Mutations in an antibody Fv modelled against a bacterial nitroreductase

Target, bacterial nitroreductase: MTAIGWNQKTIEEFHAKQGRGVGPWRDNLLLLTAKGVKSGDEITTPLVFRKDGDHYVVVASKGGAPHHPQWLHNLEANPIVEIELAKDGGTETFKAKAKPIMSGPERDRLYEHLSEVWPGFRDYQQRTERTIPVVVLERVPG

Starting Fv, with heavy (HC) and light (LC) chains each numbered sequentially: VH: EVQLVESGGGLVQPGGSLRLSCAASEINFDYDLFRWVRQAPGKGLEWVSDIFDGSRADYADSVKGRFSISRDNSKNTMYLQMSDLRAEDTAVYYCARVPYMAPFEDPVWGQGTTVTVSS VL: DIQMTQSPASLSASVGDRVTISCQASQDIDNDLNWYQHKPGRAPKLLIFDADFPHTGVPSRFSGSGSGTHFTLTISSLQPEDIATYYCLQNFDYPITFGGGTKVEIK

Predicted starting complex, target first:
Amino acid sequence: MTAIGWNQKTIEEFHAKQGRGVGPWRDNLLLLTAKGVKSGDEITTPLVFRKDGDHYVVVASKGGAPHHPQWLHNLEANPIVEIELAKDGGTETFKAKAKPIMSGPERDRLYEHLSEVWPGFRDYQQRTERTIPVVVLERVPG
Amino acid sequence: EVQLVESGGGLVQPGGSLRLSCAASEINFDYDLFRWVRQAPGKGLEWVSDIFDGSRADYADSVKGRFSISRDNSKNTMYLQMSDLRAEDTAVYYCARVPYMAPFEDPVWGQGTTVTVSS
Amino acid sequence: DIQMTQSPASLSASVGDRVTISCQASQDIDNDLNWYQHKPGRAPKLLIFDADFPHTGVPSRFSGSGSGTHFTLTISSLQPEDIATYYCLQNFDYPITFGGGTKVEIK
């Protein structure tokens, strides 16, 4: 997912369509909101996701850029994030604990799991020497 | 290799209209963002308009309601329709293609086309 | 709208000098800031993207820093070919906005 000004347009479309049929991502987007590391202001990023058991999974691909996206750094500093996704004809918003997986067999499994939804992730990994992290999002009870 | 060629600039009277064209050697409709940027004489760069996947577009406040960006994928061409032109619209207009899926790459720029609004 | 305030508007320095240009955003734009070099008669050239990442082929004397609202471009050792006007551009939200530019000249 890119971090250019089109994120704000994608967020607008997401809300207008209640998380469904959004651009080329269709129904496979969530909105992740995390605090900016320096300012503390909330920054919202649309991300492709897939459910894995009771958890949600996203990837820090940034289109295969050679460095990690800022939203990964933001959630590493403040791992309780807000998630919005489509539910029951509308959207649901909840808090989640973000758990990055930087490498290893579980990262590889989840990355391939996401690539089934968005095959472009395989191309992104090939564009860069960094291992693209996966982030597991676990709903916070309460 | 993508190449962009602007055309349609020229001299026009205040209140007049022009249509700028930006022809690309190739287009990826789903993955290319197209941009107009202008520079008035003695001034800095000013973003004018972007168009993304077909009809979704946005504009600088200075041109909203007067300019309309569009694209014709069958001709690999983007357009900027300018109406109600004013002296302050005098500028060199550049088109650019920004790869949406690789926004860290340098945009491909055209050579620019000059619009002069004068009586 | 996000306003980008760039300073100084112009500067003059000697070959080999360290040059610093700053850019202030009117709101938090995270790291969605690019630096462009623009020479007369040429298209703009991307130098730095995402605040601090050099674009391919950009000389190592160019570096960027910052996040949130305050950003800098540094030229560690000014060279004659660096005569240009430098612009920051925010890509965080529409309308997209440039800073006012910094004209860099050699003494």

All structures and binding outcomes were computed, and none was tested by experiment.

Design 1. LC Phe53Arg probably left the Fv binding less tightly than the starting design. The CDR-L2 phenylalanine had rested against target Pro66 and His67, and with arginine the complex could not be modelled reliably. A flat, nonpolar ring may suit that surface better than a flexible cation.

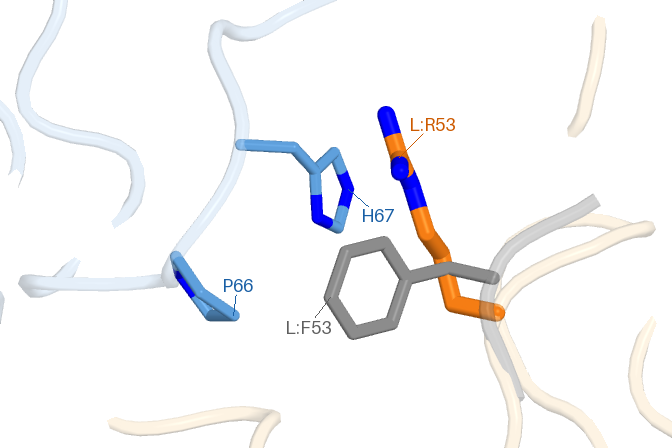
LC Phe53Arg near target Pro66 and His67, with the old side chain gray, the new one orange and target residues blue. Here and below, any dashes link polar atoms that lie close in one sampled model; the text follows the consensus of the predictions, so the two can differ.

Design 2. HC Phe52Leu + HC Pro103Ile + LC Asn31Tyr was a predicted improvement and became the parent, the basis for further mutations. HC position 52 lost contact with target Trp6, HC 103 in CDR-H3 moved from target Thr2 to Ala65, and LC 31 moved from target Gln70 to His67. In CDR-L1, Asp28 gained a salt bridge to target Lys38, and Asp30 and Asp32 gained bridges to target Lys62. This charge pairing may have helped, although no single mutation could be credited.

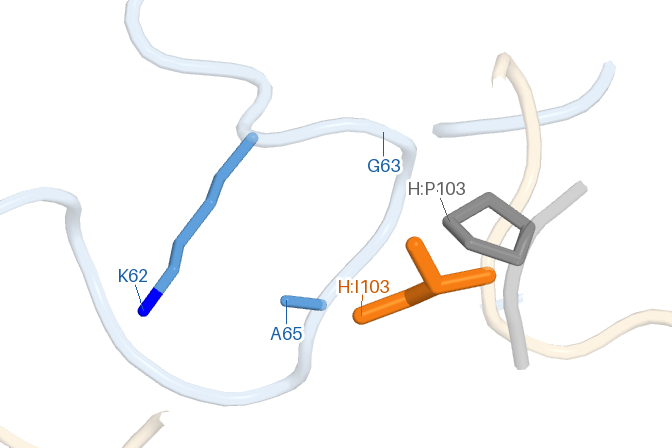
HC Pro103Ile near target Lys62, Gly63 and Ala65.

Design 3. HC Asp30Gln + LC Asp52Gln + LC Asp93Tyr impaired predicted binding. LC Asp52 had hydrogen-bonded to target His67, whereas glutamine made no lasting contact. HC position 30 stayed off the interface, and LC Tyr93 only grazed target Gly5 and Gln8. The Fv shifted and lost the salt bridges of LC Asp28 and Asp30, which may have added to the cost.

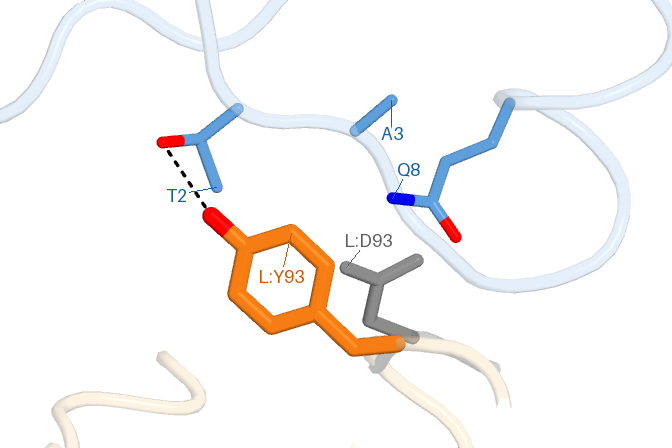
LC Asp93Tyr near target Thr2, Ala3 and Gln8.

Design 4. The HC Asp58Ser + HC Ala102Ser + HC Ile103Pro variant was set against the parent, and its modelled binding was inferior. HC Ser58 could not keep the aspartate's salt bridge to target Lys9, and restoring HC Pro103 removed the contact with target Ala65. HC Ser102 traded contact with target Tyr124 for a hydrogen bond to Arg127, apparently too little compensation.

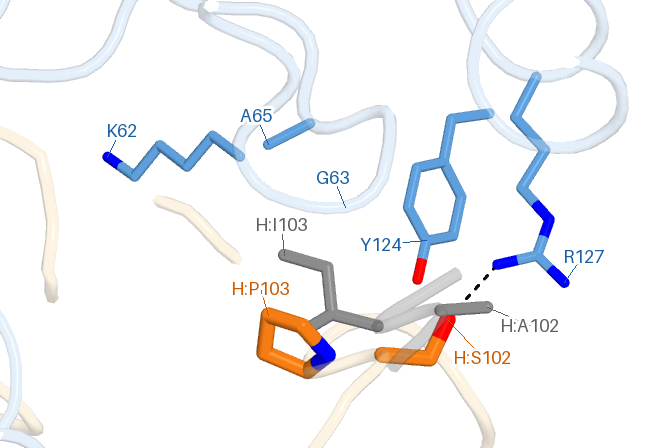
HC Ala102Ser + HC Ile103Pro near target Lys62, Gly63, Ala65, Tyr124 and Arg127.

Design 5. HC Ile103Leu + LC Tyr31Trp + LC Asp52Ser probably left the Fv binding far less tightly. In the parent, HC Ile103 met target Ala65, and both LC residues engaged target His67. The variant had no dependable binding mode. A bulkier ring and a shorter, uncharged side chain may together have spoiled the fit around the histidine.

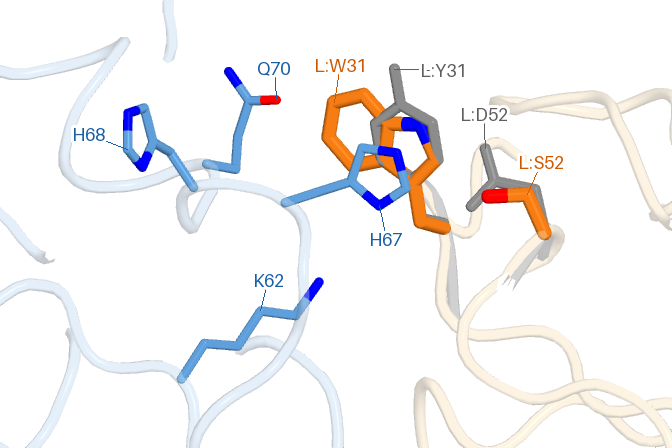
LC Tyr31Trp + LC Asp52Ser near target Lys62, His67, His68 and Gln70.

Design 6. LC Asp32Asn + LC Phe53Ile + LC Asn91Phe was a predicted regression. The mutations removed a charge paired with target Lys62, replaced the ring lying against target Pro66, and added bulk beside target Gly5. Any of these could have mattered, and the model was too uncertain to show new contacts.

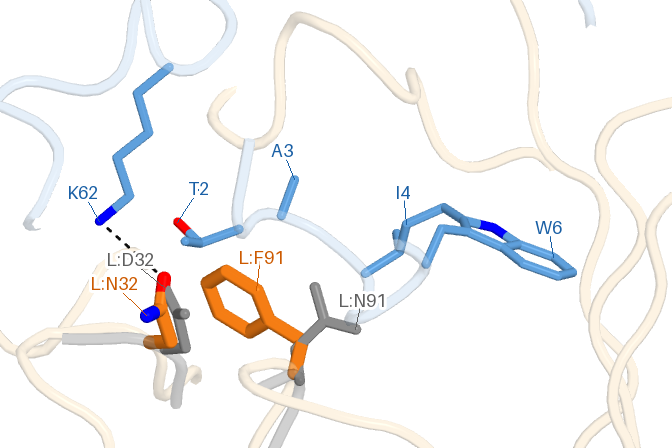
LC Asn91Phe + LC Asp32Asn near target Thr2, Ala3, Ile4, Trp6 and Lys62.

Design 7. HC Tyr31Arg did not appreciably move predicted binding, and the parent was kept. Neither residue at this CDR-H1 position touched the target consistently, which probably explains the tolerance of such different chemistry.

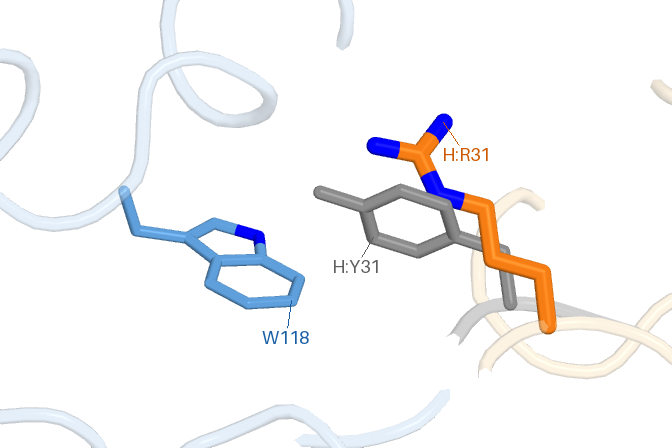
HC Tyr31Arg near target Trp118.

Design 8. When HC Leu52Glu + HC Ala57Asp + LC Asp30Asn was compared with the parent, its computed binding was far inferior. LC Asp30 had paired with target Lys62, HC Ala57 had brushed target Lys9, and HC Leu52 had no stable partner. No reliable complex emerged. Besides removing a salt bridge, the mutations added negative charge to an already acidic CDR-H2, where target Glu13 may have repelled it.

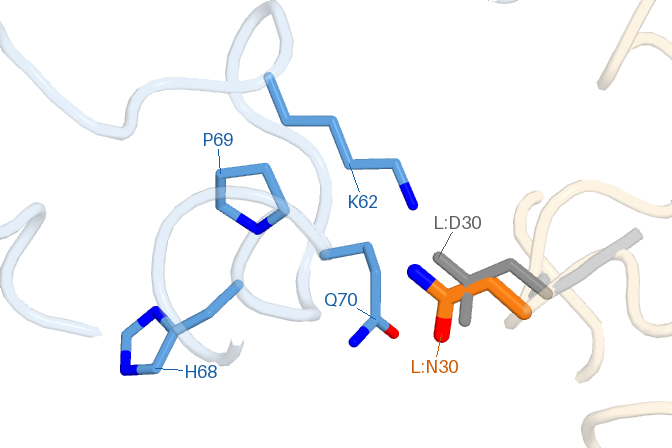
LC Asp30Asn near target Lys62, His68, Pro69 and Gln70.

Design 9. HC Asp53Tyr + LC Asp50Leu + LC Asp52Glu probably weakened binding greatly, and the Fv could not be placed with confidence. Removing HC Asp53 should have relieved repulsion from target Glu13. However, leucine could not replace the salt bridge from LC Asp50 to target Lys62, and glutamate may have been too long to preserve the hydrogen bond from LC Asp52 to target His67.

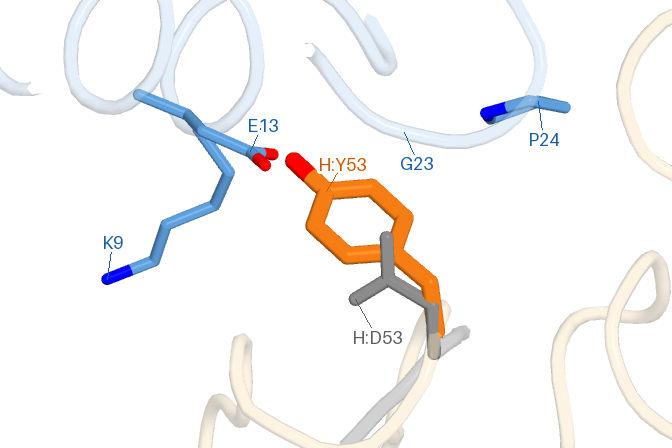
HC Asp53Tyr near target Lys9, Glu13, Gly23 and Pro24.

Design 10. HC Tyr100Phe + HC Ala102Ser + LC Asn91Glu was a predicted advance and became the parent. Without the hydroxyl, HC Phe100 kept its contacts with target Trp6 and Trp25, reached Thr2, and formed a backbone hydrogen bond with Met1. HC Ser102 and LC Glu91 touched the target only lightly, while LC Phe92 gained a backbone hydrogen bond to target Ile4. Closer engagement of the target's N-terminus plausibly explained the joint gain.

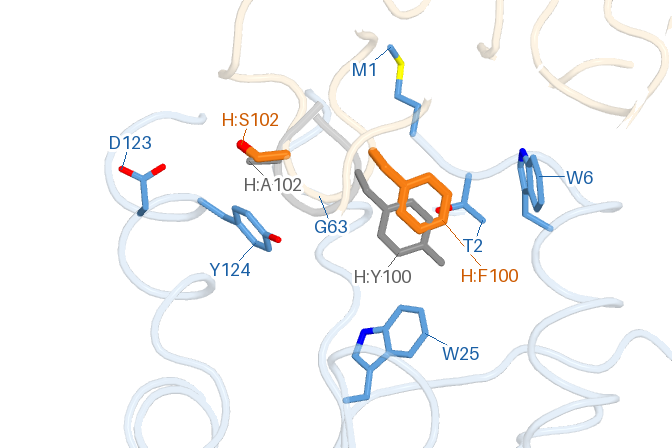
HC Tyr100Phe + HC Ala102Ser near target Met1, Thr2, Trp6, Trp25, Gly63, Asp123 and Tyr124.

Design 11. HC Asp58Asn + LC Asp28Gly + LC Phe49Leu severely impaired predicted binding. LC Gly28 gave up the salt bridge to target Lys38, and HC Asn58 lost an already faint contact with target Lys9. Both residues at LC framework position 49 merely skimmed target Met1. The Fv also shifted, breaking the contacts of HC Arg56 with target Trp6, Thr10 and Glu13, so the damage appeared to spread beyond the mutated sites.

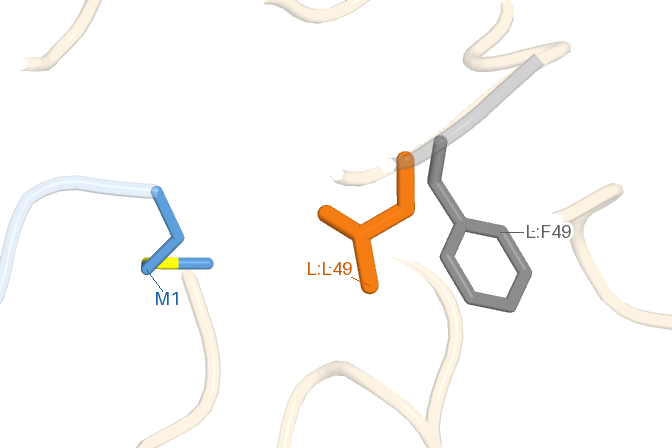
LC Phe49Leu near target Met1.

Design 12. The HC Arg56Ile variant was set against the parent, and its modelled binding was poorer. Isoleucine still lay against target Trp6 and Lys9 and touched Glu13, but lacked the arginine's hydrogen bond to Thr10 and salt bridge to Glu13. Hydrogen bonds from CDR-L3 to target Ile4 and Gly5 also disappeared, suggesting that isoleucine disturbed the wider fit.

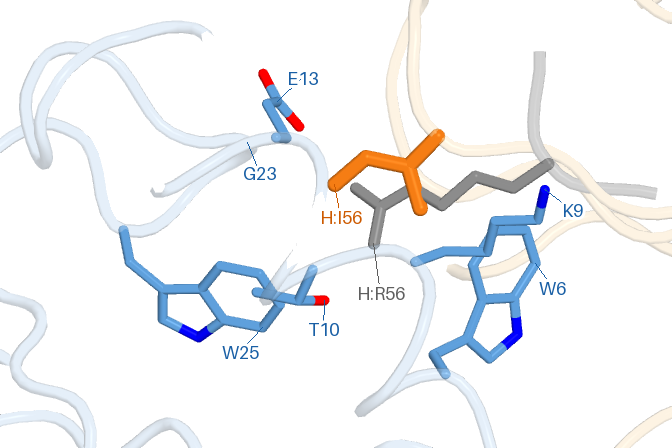
HC Arg56Ile near target Trp6, Lys9, Thr10, Glu13, Gly23 and Trp25.

Design 13. LC Tyr94Leu probably left the Fv binding more tightly and was carried forward. This CDR-L3 position kept its contacts with target Gly5 and Trp6, exchanged Ala3 for Lys9, and gave up a hydrogen bond to Trp6. HC Asp50 now met target Trp6, and HC Phe100 lay against Met1. The smaller side chain may have let the target's N-terminal helix settle closer to the HC, outweighing losses that included the LC Asp30 salt bridge.

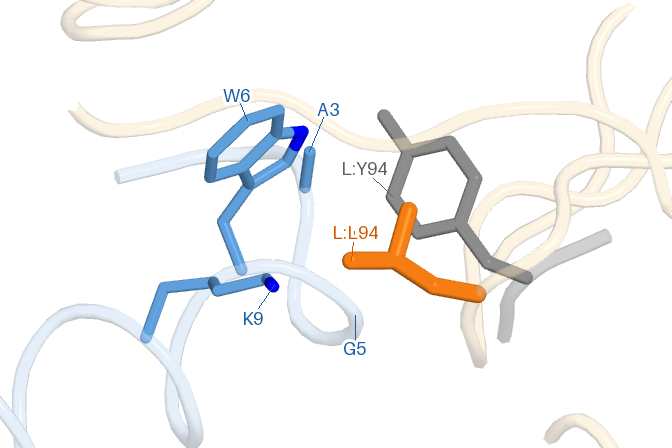
LC Tyr94Leu near target Ala3, Gly5, Trp6 and Lys9.

Design 14. HC Tyr31Asn + HC Arg56Leu + HC Ala57Thr was a predicted improvement and became the parent. HC Leu56 stayed against target Trp6 and Glu13 without the arginine's polar bonds, which were therefore dispensable here. HC Asn31 kept contact with target Pro24, and HC Thr57 remained peripheral. HC Leu52 moved from target Trp6 to Pro24 and Trp25, and HC Asp53 no longer sat near target Glu13. Better nonpolar fit and less repulsion may both have contributed.

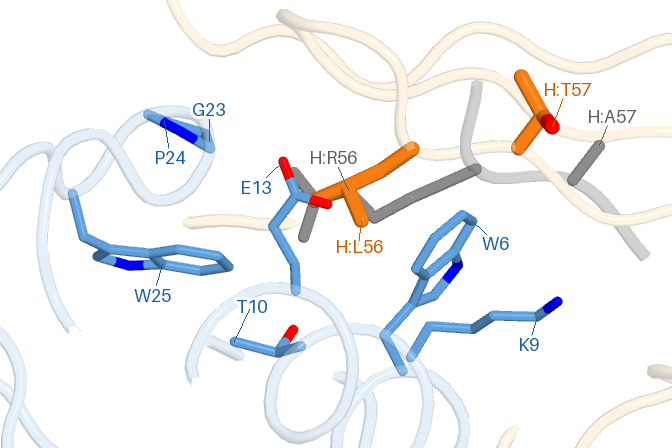
HC Arg56Leu + HC Ala57Thr near target Trp6, Lys9, Thr10, Glu13, Gly23, Pro24 and Trp25.

Design 15. HC Leu56Ile + HC Phe104Tyr + LC Phe92Tyr sharply reduced predicted binding. HC Ile56 and LC Tyr92 kept their predecessors' contacts, and HC Tyr104 added hydrogen bonds to the backbone of target Gly64 and Arg127. However, HC Phe100 lost its hold on target Thr2 and Ala3. That loss may have mattered, but the mutated residues' own contacts did not explain so large a decline.

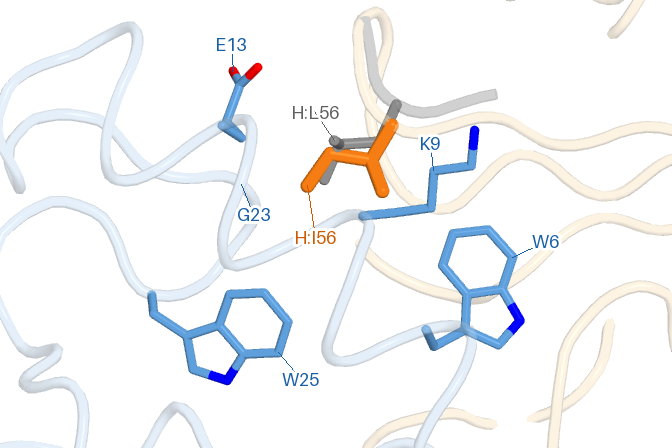
HC Leu56Ile near target Trp6, Lys9, Glu13, Gly23 and Trp25.

Design 16. HC Leu56Ile + HC Phe104Tyr + LC Asp93Ser was compared with the parent, and its computed binding was inferior. HC Ile56 kept the same partners, HC Tyr104 again hydrogen-bonded to the backbone of target Gly64, and LC position 93 stayed marginal. HC Phe100 lost target Met1, and HC Met101 lost target Trp25. The recurring decline cast suspicion on the two shared mutations without separating them.

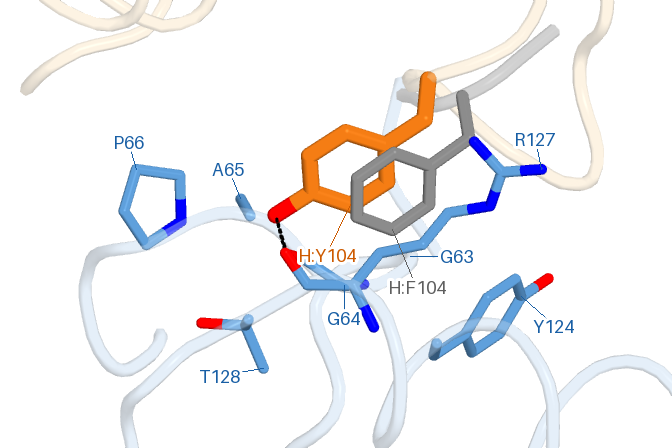
HC Phe104Tyr near target Gly63, Gly64, Ala65, Pro66, Tyr124, Arg127 and Thr128.

Design 17. HC Asp50Pro + HC Asp53Glu + LC Phe53Arg probably left the Fv binding much more weakly, with no trustworthy binding mode. Proline removed the side chain hydrogen-bonded to target Trp6 and may have distorted CDR-H2. HC Asp53 had only grazed target Gly23 and Pro24. LC Phe53Arg, unfavorable alone in design 1, again removed the ring beside target Pro66.

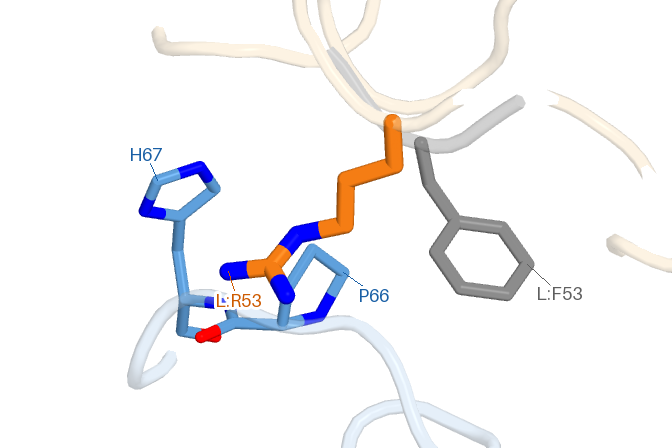
LC Phe53Arg near target Pro66 and His67.

Design 14 was the best overall, combining the mutations of designs 2, 10, 13 and 14. Its predicted binding was far better than that of the starting Fv, although the interface was modelled with only moderate confidence.

Final Fv: VH: EVQLVESGGGLVQPGGSLRLSCAASEINFDNDLFRWVRQAPGKGLEWVSDILDGSLTDYADSVKGRFSISRDNSKNTMYLQMSDLRAEDTAVYYCARVPFMSIFEDPVWGQGTTVTVSS VL: DIQMTQSPASLSASVGDRVTISCQASQDIDYDLNWYQHKPGRAPKLLIFDADFPHTGVPSRFSGSGSGTHFTLTISSLQPEDIATYYCLQEFDLPITFGGGTKVEIK

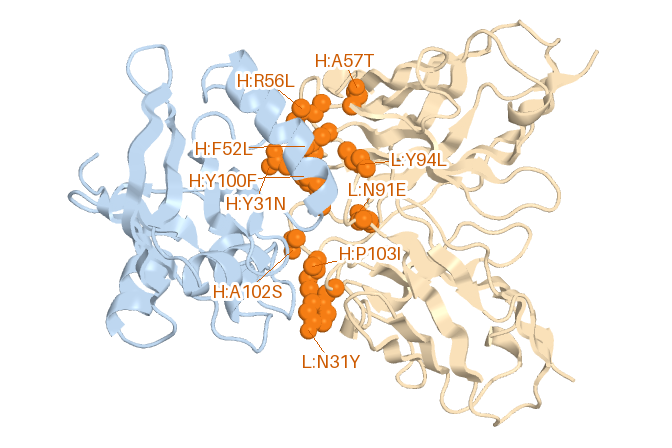
The final complex, with the target pale blue, the binder pale orange and side chains that differ from the start as orange spheres.

The predictions favored a largely nonpolar fit around the target's N-terminus, Trp6, Pro24 and Trp25, supplied by HC Leu33, Leu52, Leu56, Phe100 and Met101 and by LC Phe92 and Leu94. Leucine in place of tyrosine at LC 94 was the only gain isolated to one mutation. Backbone hydrogen bonds to target Thr2 and Gly5, and a hydrogen bond from HC Asp50 to Trp6, completed this region.

The target's lysines favored acidic partners: HC Asp58 for Lys9, LC Asp28 for Lys38, and LC Asp32 and Asp50 for Lys62. The target loop from Gly63 to His67 was best matched by nonpolar HC Ile103 and Phe104, aromatic LC Tyr31 and Phe53, and the short, hydrogen-bonding LC Asp52.

The predictions argued against arginine at LC 53 and isoleucine at HC 56, each unfavorable alone. Less certainly, because the mutations came in groups, they disfavored removing the lysine-paired aspartates, replacing LC Asp52, adding acidic residues to CDR-H2, and placing tyrosine at HC 104 despite its extra hydrogen bonding.